# Designing a nanobody against a VRR-NUC domain-containing protein

The target is a VRR-NUC domain-containing protein.

Target sequence: MRESSIERKLVQGIKKAGGLCMKFTSPGRRGVPDRIILINGKILFVELKAPGGELSELQRVMISNMRFNGARVEIIDSAEKVYRLLEELT

Starting nanobody, numbered sequentially along the chain: QVQLVESGGGLVQAGGSLRLSCTASGRTSSILIMAWFRQAPGKERDRVSAILWDDGDTWYHDSVKGRFTISRDNAKNTVYLQMNSLKPEDTAVYYCAAKITGLFTGGNNYNYWGQGTQVTVSS

Predicted structure:
């Protein structure tokens, strides 16, 4: 299963549930998560990976910094994790 | 707003098969996830399998992978759980449950539940 298929499942699921799943970028900063999700009073970031994919060094550092500063960041690398996240957020 | 009715439970010998059905009625267009849960006497209710309503993607608990199959019949608003190679440890009351858009409950707290159907697997 490709990363793009996992991303499409997440985006479509959040949209149906009435939430927003937007691309996330931070000009001038590298390694930020792919998506920001707003749903049911919750805000979280999602990094998408193909199954078996690993975070780059930049991604690991950035995600660690974001989590230290109180951000929720999830790494989603399977359809099962998409289902589990959707179940939690709905 | 959504009503769920299960059927198909019964007594079967180990190694046998059963097919459970769950028919949804009411505002079925609002359904996000349908799932089967089971609860054995004295145990917590466990998630068995789930299906994402629109795209048909499925999930299975490790204990049932390869033996159970969840499916959906769009024309009948019905979800099935085909249970093959049944074992005594599969004995439980099986529940159909639905999560819907617009009514947040989170996690294993599904919005609507059926009344359950008993599955008993004898050795």

All structures and changes in binding described here are computed predictions, not measurements.

## The CDR1 and CDR3 loops

The first variant combines S29Q in CDR1 with T105N and G106Q in CDR3. In the starting design, our first parent, Ser29 grazes target Lys16, Thr105 grazes target Thr90, and Gly106 forms a backbone-to-backbone hydrogen bond with Thr90. The combination is predicted to be very harmful and is dropped. No reliable bound arrangement emerges. Glycine permits backbone angles that glutamine disfavors, so G106Q may disturb the bond, though any of the replacements could contribute.

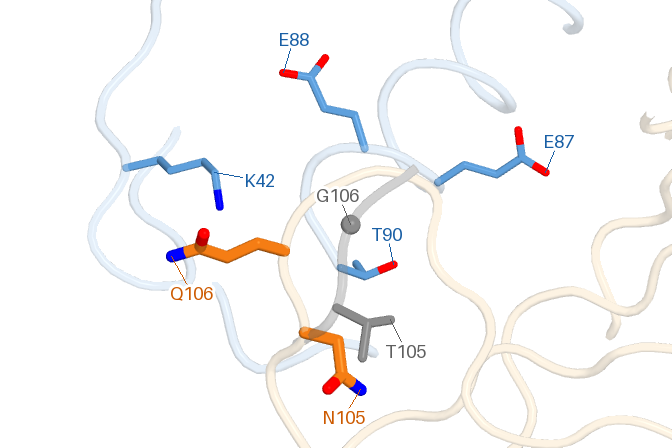
G106Q and T105N near target Lys42, Glu87, Glu88 and Thr90, with old side chains gray, new ones orange and target residues blue. Each close-up shows one of several predicted models, with close polar atoms joined by dashes; some don't hold up in repeat predictions, and the text doesn't count them.

Next come I31K and I33L in CDR1. The backbone of Ile31 hydrogen-bonds to target Lys16, while Ile33 rests against target Tyr83 and Glu87. This pair is predicted to be harmful, so the parent stays. The variant's placement is uncertain. Lys31 might be repelled by Lys16, or leucine's different branching might fit poorly at position 33.

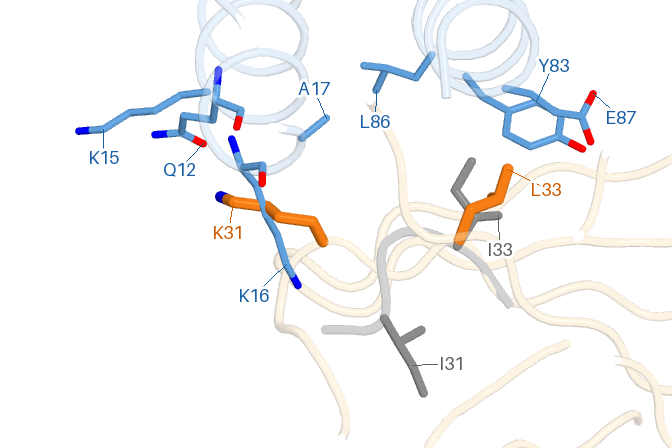
I33L and I31K laid onto the parent's pose, near target Lys16, Tyr83 and Glu87.

S29N and L32F alter the same loop, where Ser29 brushes target Lys16 and Leu32 lies against target Lys16, Ala17 and Thr90. The variant is predicted to be harmless but no improvement, and is not kept. Phe32 retains leucine's partners and adds target Leu86, while Asn29 makes no lasting contact. Binder Phe104 gains target Ala17, but Ile31 loses its hydrogen bond and framework Arg47 leaves target Tyr83. Gains and losses may simply cancel.

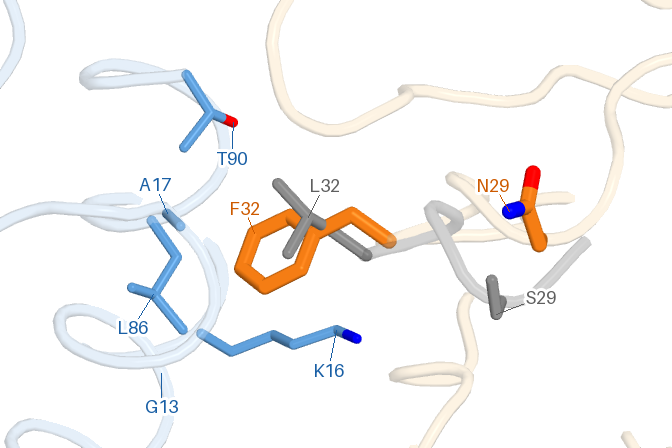
L32F and S29N with target Gly13, Lys16, Ala17, Leu86 and Thr90.

## CDR2 and the tip of CDR3

W53Y replaces a CDR2 tryptophan that only skims target Lys16. The change is predicted to be helpful, and this variant becomes the parent. Tyr53 itself has no persistent contact with the target, but nearby Asp55 gains a salt bridge to target Lys9. The benefit may be indirect, with the smaller ring letting the loop settle differently.

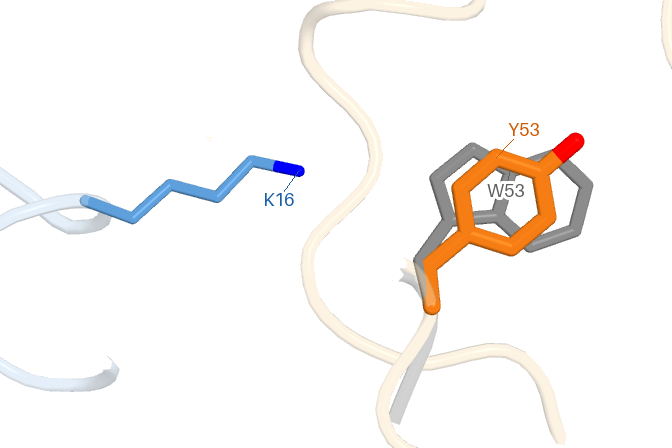
W53Y beside target Lys16.

In CDR3, F104I is paired with G107E. Phe104 sits against target Asn40, Lys42, Leu89 and Thr90, and Gly107 shares a backbone hydrogen bond with target Glu87. Together they are predicted to be severely harmful, and both are discarded. The model finds no dependable docking. Isoleucine lacks the broad aromatic face, and the new glutamate brings negative charge toward target Glu87 and Glu88; either could be responsible.

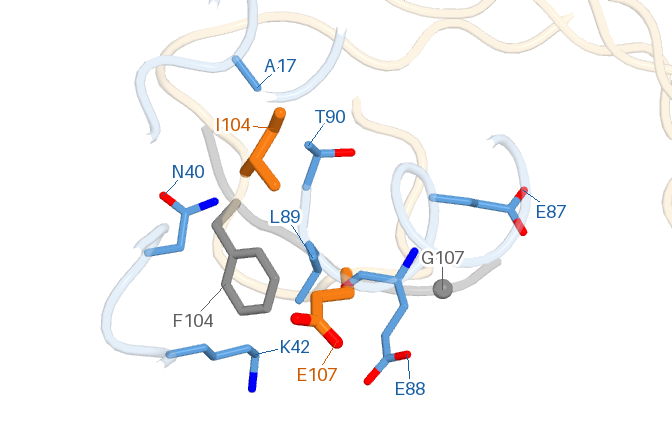
F104I and G107E laid onto the parent's pose, near target Asn40, Lys42, Glu87, Glu88, Leu89 and Thr90.

D55E and D57N change CDR2 aspartates that both form salt bridges with target Lys9, with Asp57 also pressing against it. Although chemically conservative, the pair is predicted to be very harmful, leaving the parent in place. No trustworthy complex results. Asparagine removes a charge and glutamate moves one farther out, which suggests that charge or reach matters here.

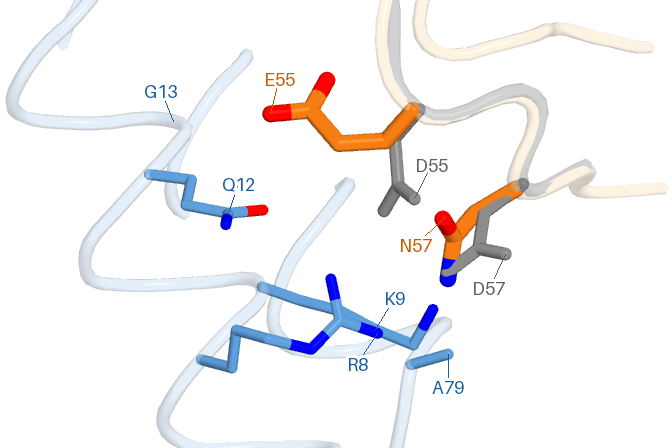
D57N and D55E laid onto the parent's pose, near target Arg8, Lys9 and Gln12.

## The surfaces around target Ala17 and Tyr83

L32F returns, now with T58G in CDR2. Leu32 contacts target Lys16, Ala17 and Thr90, whereas Thr58 has no regular partner. This variant is predicted to be very helpful and takes over as parent. Phe32 keeps the same neighbors, and Gly58 lightly touches target Tyr83. Binder Asp57 now lies against Tyr83 and hydrogen-bonds to it, and binder Trp59 gains a hydrogen bond to target Glu87. In exchange, Ile31 loses its bond to Lys16, Ile33 its contact with Tyr83, and Arg47 its bond to Tyr83.

Glycine may let CDR2 reseat against the helix. The earlier neutral result with L32F fits that idea, but the parent and accompanying replacement differed, so neither change can take sole credit.

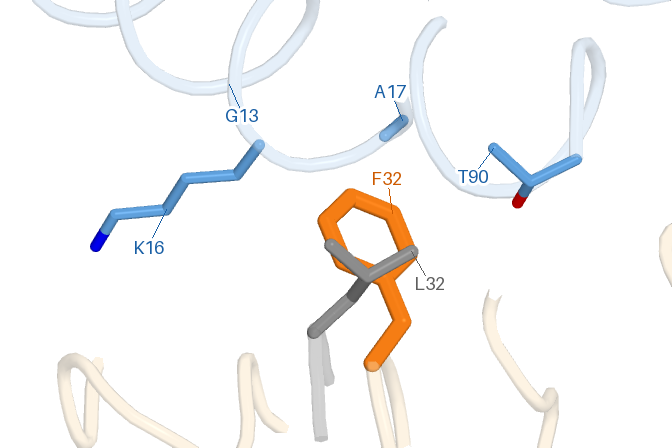
L32F with target Gly13, Lys16, Ala17 and Thr90.

W59M is tested alone. Trp59 covers target Tyr83 and Glu87 and hydrogen-bonds to the latter. Methionine is predicted to be highly harmful here, and tryptophan stays. Met59 touches Tyr83 and target Arg84 but gives up Glu87, and binder Arg47 also stops nestling against Glu87. A flexible chain probably cannot replace the indole, which offers both a flat surface and a hydrogen-bond donor.

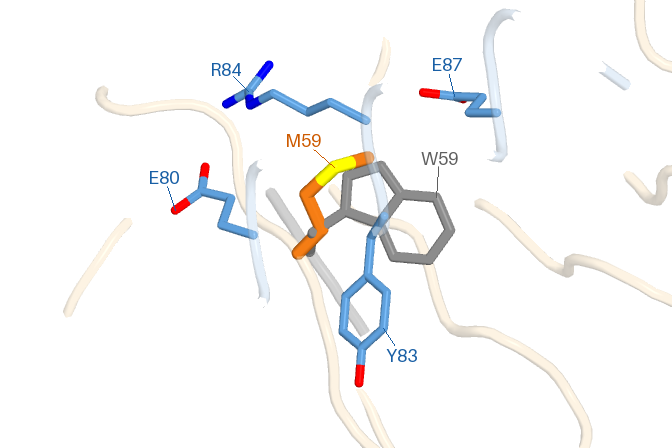
W59M among target Glu80, Tyr83, Arg84 and Glu87.

F32R replaces the ring that leans on target Lys16, Ala17 and Thr90. It is predicted to be very harmful and is not adopted. The variant cannot be placed with confidence. Since leucine and phenylalanine both fit, the site likely favors a nonpolar group, and arginine would also put positive charge beside Lys16.

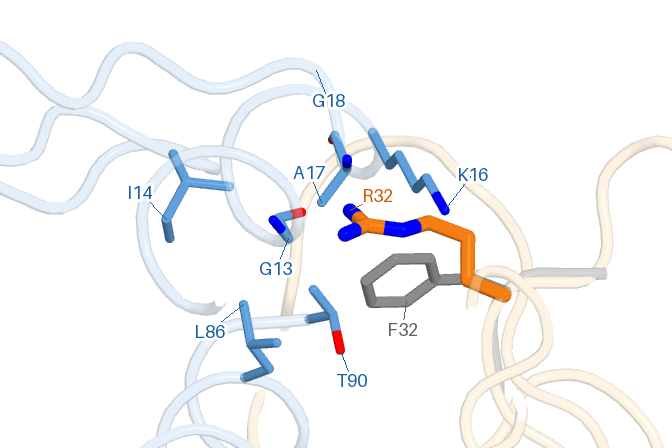
F32R laid onto the parent's pose, near target Lys16, Ala17, Leu86 and Thr90.

## CDR3 and the charged edge of CDR2

The next variant restores tryptophan with Y53W and adds T101R and T105L. Tyr53 has no stable partner, Thr101 grazes target Lys16, and Thr105 grazes target Asn40 and Thr90. The set is predicted to be helpful, and all three replacements pass into the new parent. Trp53 makes no consistent contact, Arg101 only brushes Lys16 and Ala17, and Leu105 only brushes Thr90. These contacts do not explain the gain, nor show whether undoing W53Y helps or is merely outweighed.

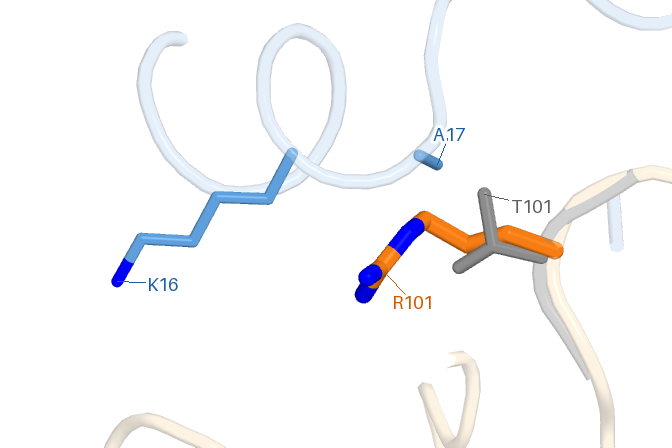
T101R beside target Lys16 and Ala17.

I100L and L103R change CDR3 residues without any sustained target contact. The prediction is that they are harmful, and the parent is retained. Leu100 still stays clear, and Arg103 just reaches target Thr90. Binder Phe104, which in this parent rests on target Ala17, shifts toward Asn40, Lys42 and Leu89, while binder Lys99 loses its packing against target Glu87. Residues outside the interface may thus matter by shaping the loop.

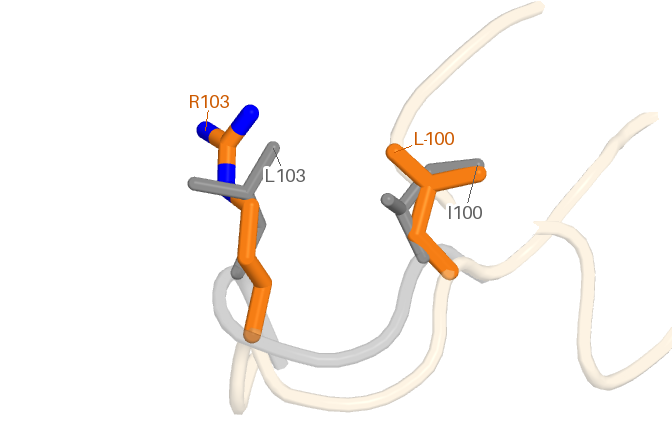
L103R and I100L, with no target residue near enough to be drawn.

D55S and D57S are combined with G107I. By now Asp55 pairs with target Lys16, Asp57 pairs with target Lys9 while contacting Tyr83, and the Gly107 backbone bonds to target Glu88. The variant is predicted to be strongly harmful and is set aside. Ser57 preserves the hydrogen bond and packing with Tyr83, but both salt bridges vanish. Ile107 trades the backbone bond for contact with Glu87 and Glu88, and binder Phe104 gains target Ile39 and Asn40. The added packing apparently cannot repay the lost polar interactions.

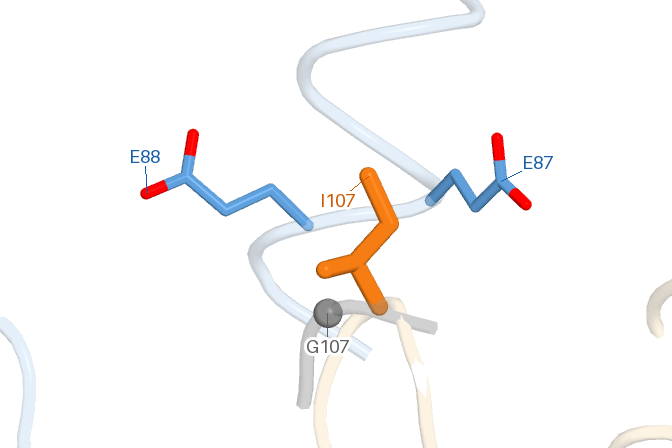
G107I against target Glu87 and Glu88.

F104Y adds a hydroxyl to the ring lying on target Ala17 and Thr90. This replacement is predicted to be harmful, so phenylalanine remains. Tyr104 leaves Ala17, contacts target Asn40, Lys42, Leu89 and Thr90, and hydrogen-bonds to Lys42. Binder Arg101 gains a bond to the target's Lys16 backbone, but Lys99 loses its bond to the Glu87 backbone. The hydroxyl may draw the loop out of a more favorable position: new hydrogen bonds need not improve a design.

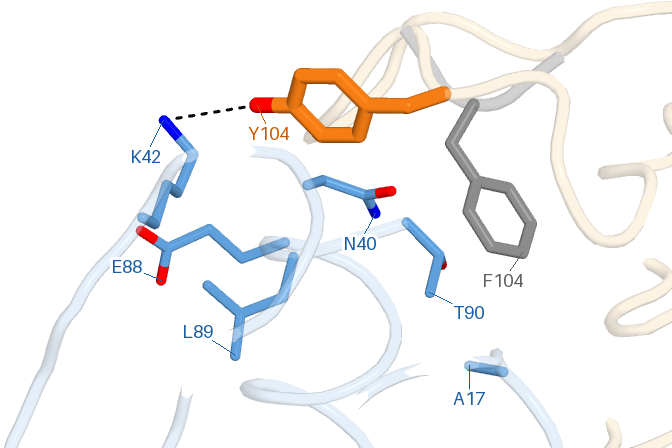
F104Y with target Ala17, Asn40, Lys42, Leu89 and Thr90.

## Contacts near target Lys16 and Glu87

F32W, R101S and F104N come together. Phe32 contacts target Lys16, Ala17 and Thr90, Arg101 skims Lys16 and Ala17, and Phe104 contacts Ala17 and Thr90. The trio is predicted to be very harmful and goes no further. Trp32 exchanges Ala17 for target Gly13 and hydrogen-bonds to Thr90, Ser101 loses contact, and Asn104 rests only on target Asn40. Binder Leu52 leaves target Leu86, although binder Asp62 gains a salt bridge to target Arg84. Uncovering the nonpolar patch around Ala17 is a plausible cost.

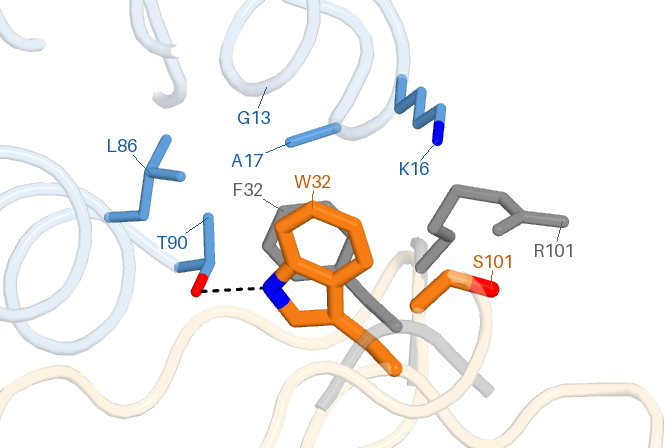
F32W and R101S near target Gly13, Lys16, Ala17, Leu86 and Thr90.

D54S, R101Q and L105Y all replace residues with only glancing contacts: Asp54 with target Lys16, Arg101 with Lys16 and Ala17, and Leu105 with target Thr90. They are predicted to be harmful and are not carried forward. Ser54 settles against Lys16, Gln101 bonds to its backbone, and Tyr105 remains marginal. Binder Gly107 gains a backbone bond to target Glu87, but Lys99 loses its own, and Asp55 loses its salt bridge to Lys16. Those losses may outweigh the gains.

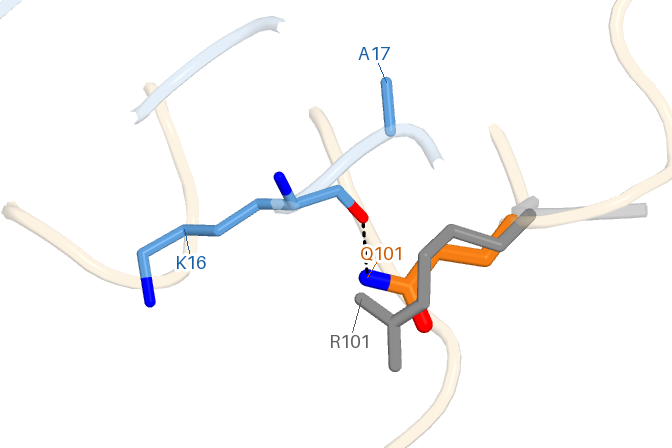
R101Q beside target Lys16 and Ala17.

I33L is combined with W59R. Ile33 touches target Glu87, and Trp59 spans target Tyr83 and Glu87, hydrogen-bonding to the glutamate. This variant is predicted to be severely harmful, and the parent stands. No convincing binding mode is found. Losing the indole is a likely cause, given W59M, but I33L also appeared in an earlier unfavorable variant and is never tested alone.

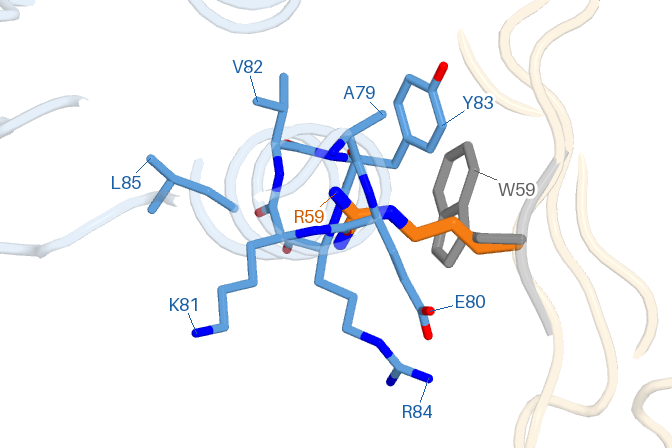
W59R laid onto the parent's pose, near target Glu80, Tyr83 and Arg84.

## What the target asks of a binder

The best design carries L32F, T58G, T101R and T105L, with position 53 back at tryptophan. It is predicted to be a large improvement on the start, with a confidently modelled interface.

Final sequence: QVQLVESGGGLVQAGGSLRLSCTASGRTSSIFIMAWFRQAPGKERDRVSAILWDDGDGWYHDSVKGRFTISRDNAKNTVYLQMNSLKPEDTAVYYCAAKIRGLFLGGNNYNYWGQGTQVTVSS

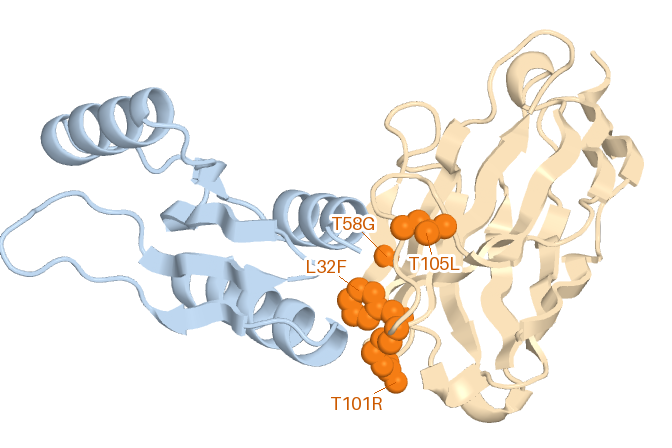
The final complex, with the target pale blue, the binder pale orange and side chains that differ from the start as orange spheres.

The predictions favor nonpolar cover for target Ala17 and Thr90, supplied by binder Phe32 and Phe104. At target Tyr83 and Glu87 they favor Trp59, which combines an aromatic face with a hydrogen bond. Binder Leu52 covers Tyr83 and Leu86, while Ile33, Arg47, Lys99 and Tyr110 surround Glu87.

They also favor complementary charges: binder Asp55 and Asp57 facing target Lys16 and Lys9, and binder Arg47 and Lys65 facing target Glu87 and Glu80. Glycine appears to suit binder position 58, as well as 106 and 107, whose backbones bond to target Thr90 and Glu88. The support for these aspartates and glycines comes from combined replacements, and the framework charges are never varied.

The clearest things to avoid, each predicted to be harmful on its own, are arginine at binder position 32, methionine at 59 and tyrosine at 104. More tentatively, the predictions argue against neutralizing the CDR2 aspartates, enlarging the CDR3 glycines, or gaining peripheral contacts at the expense of Lys99's hold on target Glu87.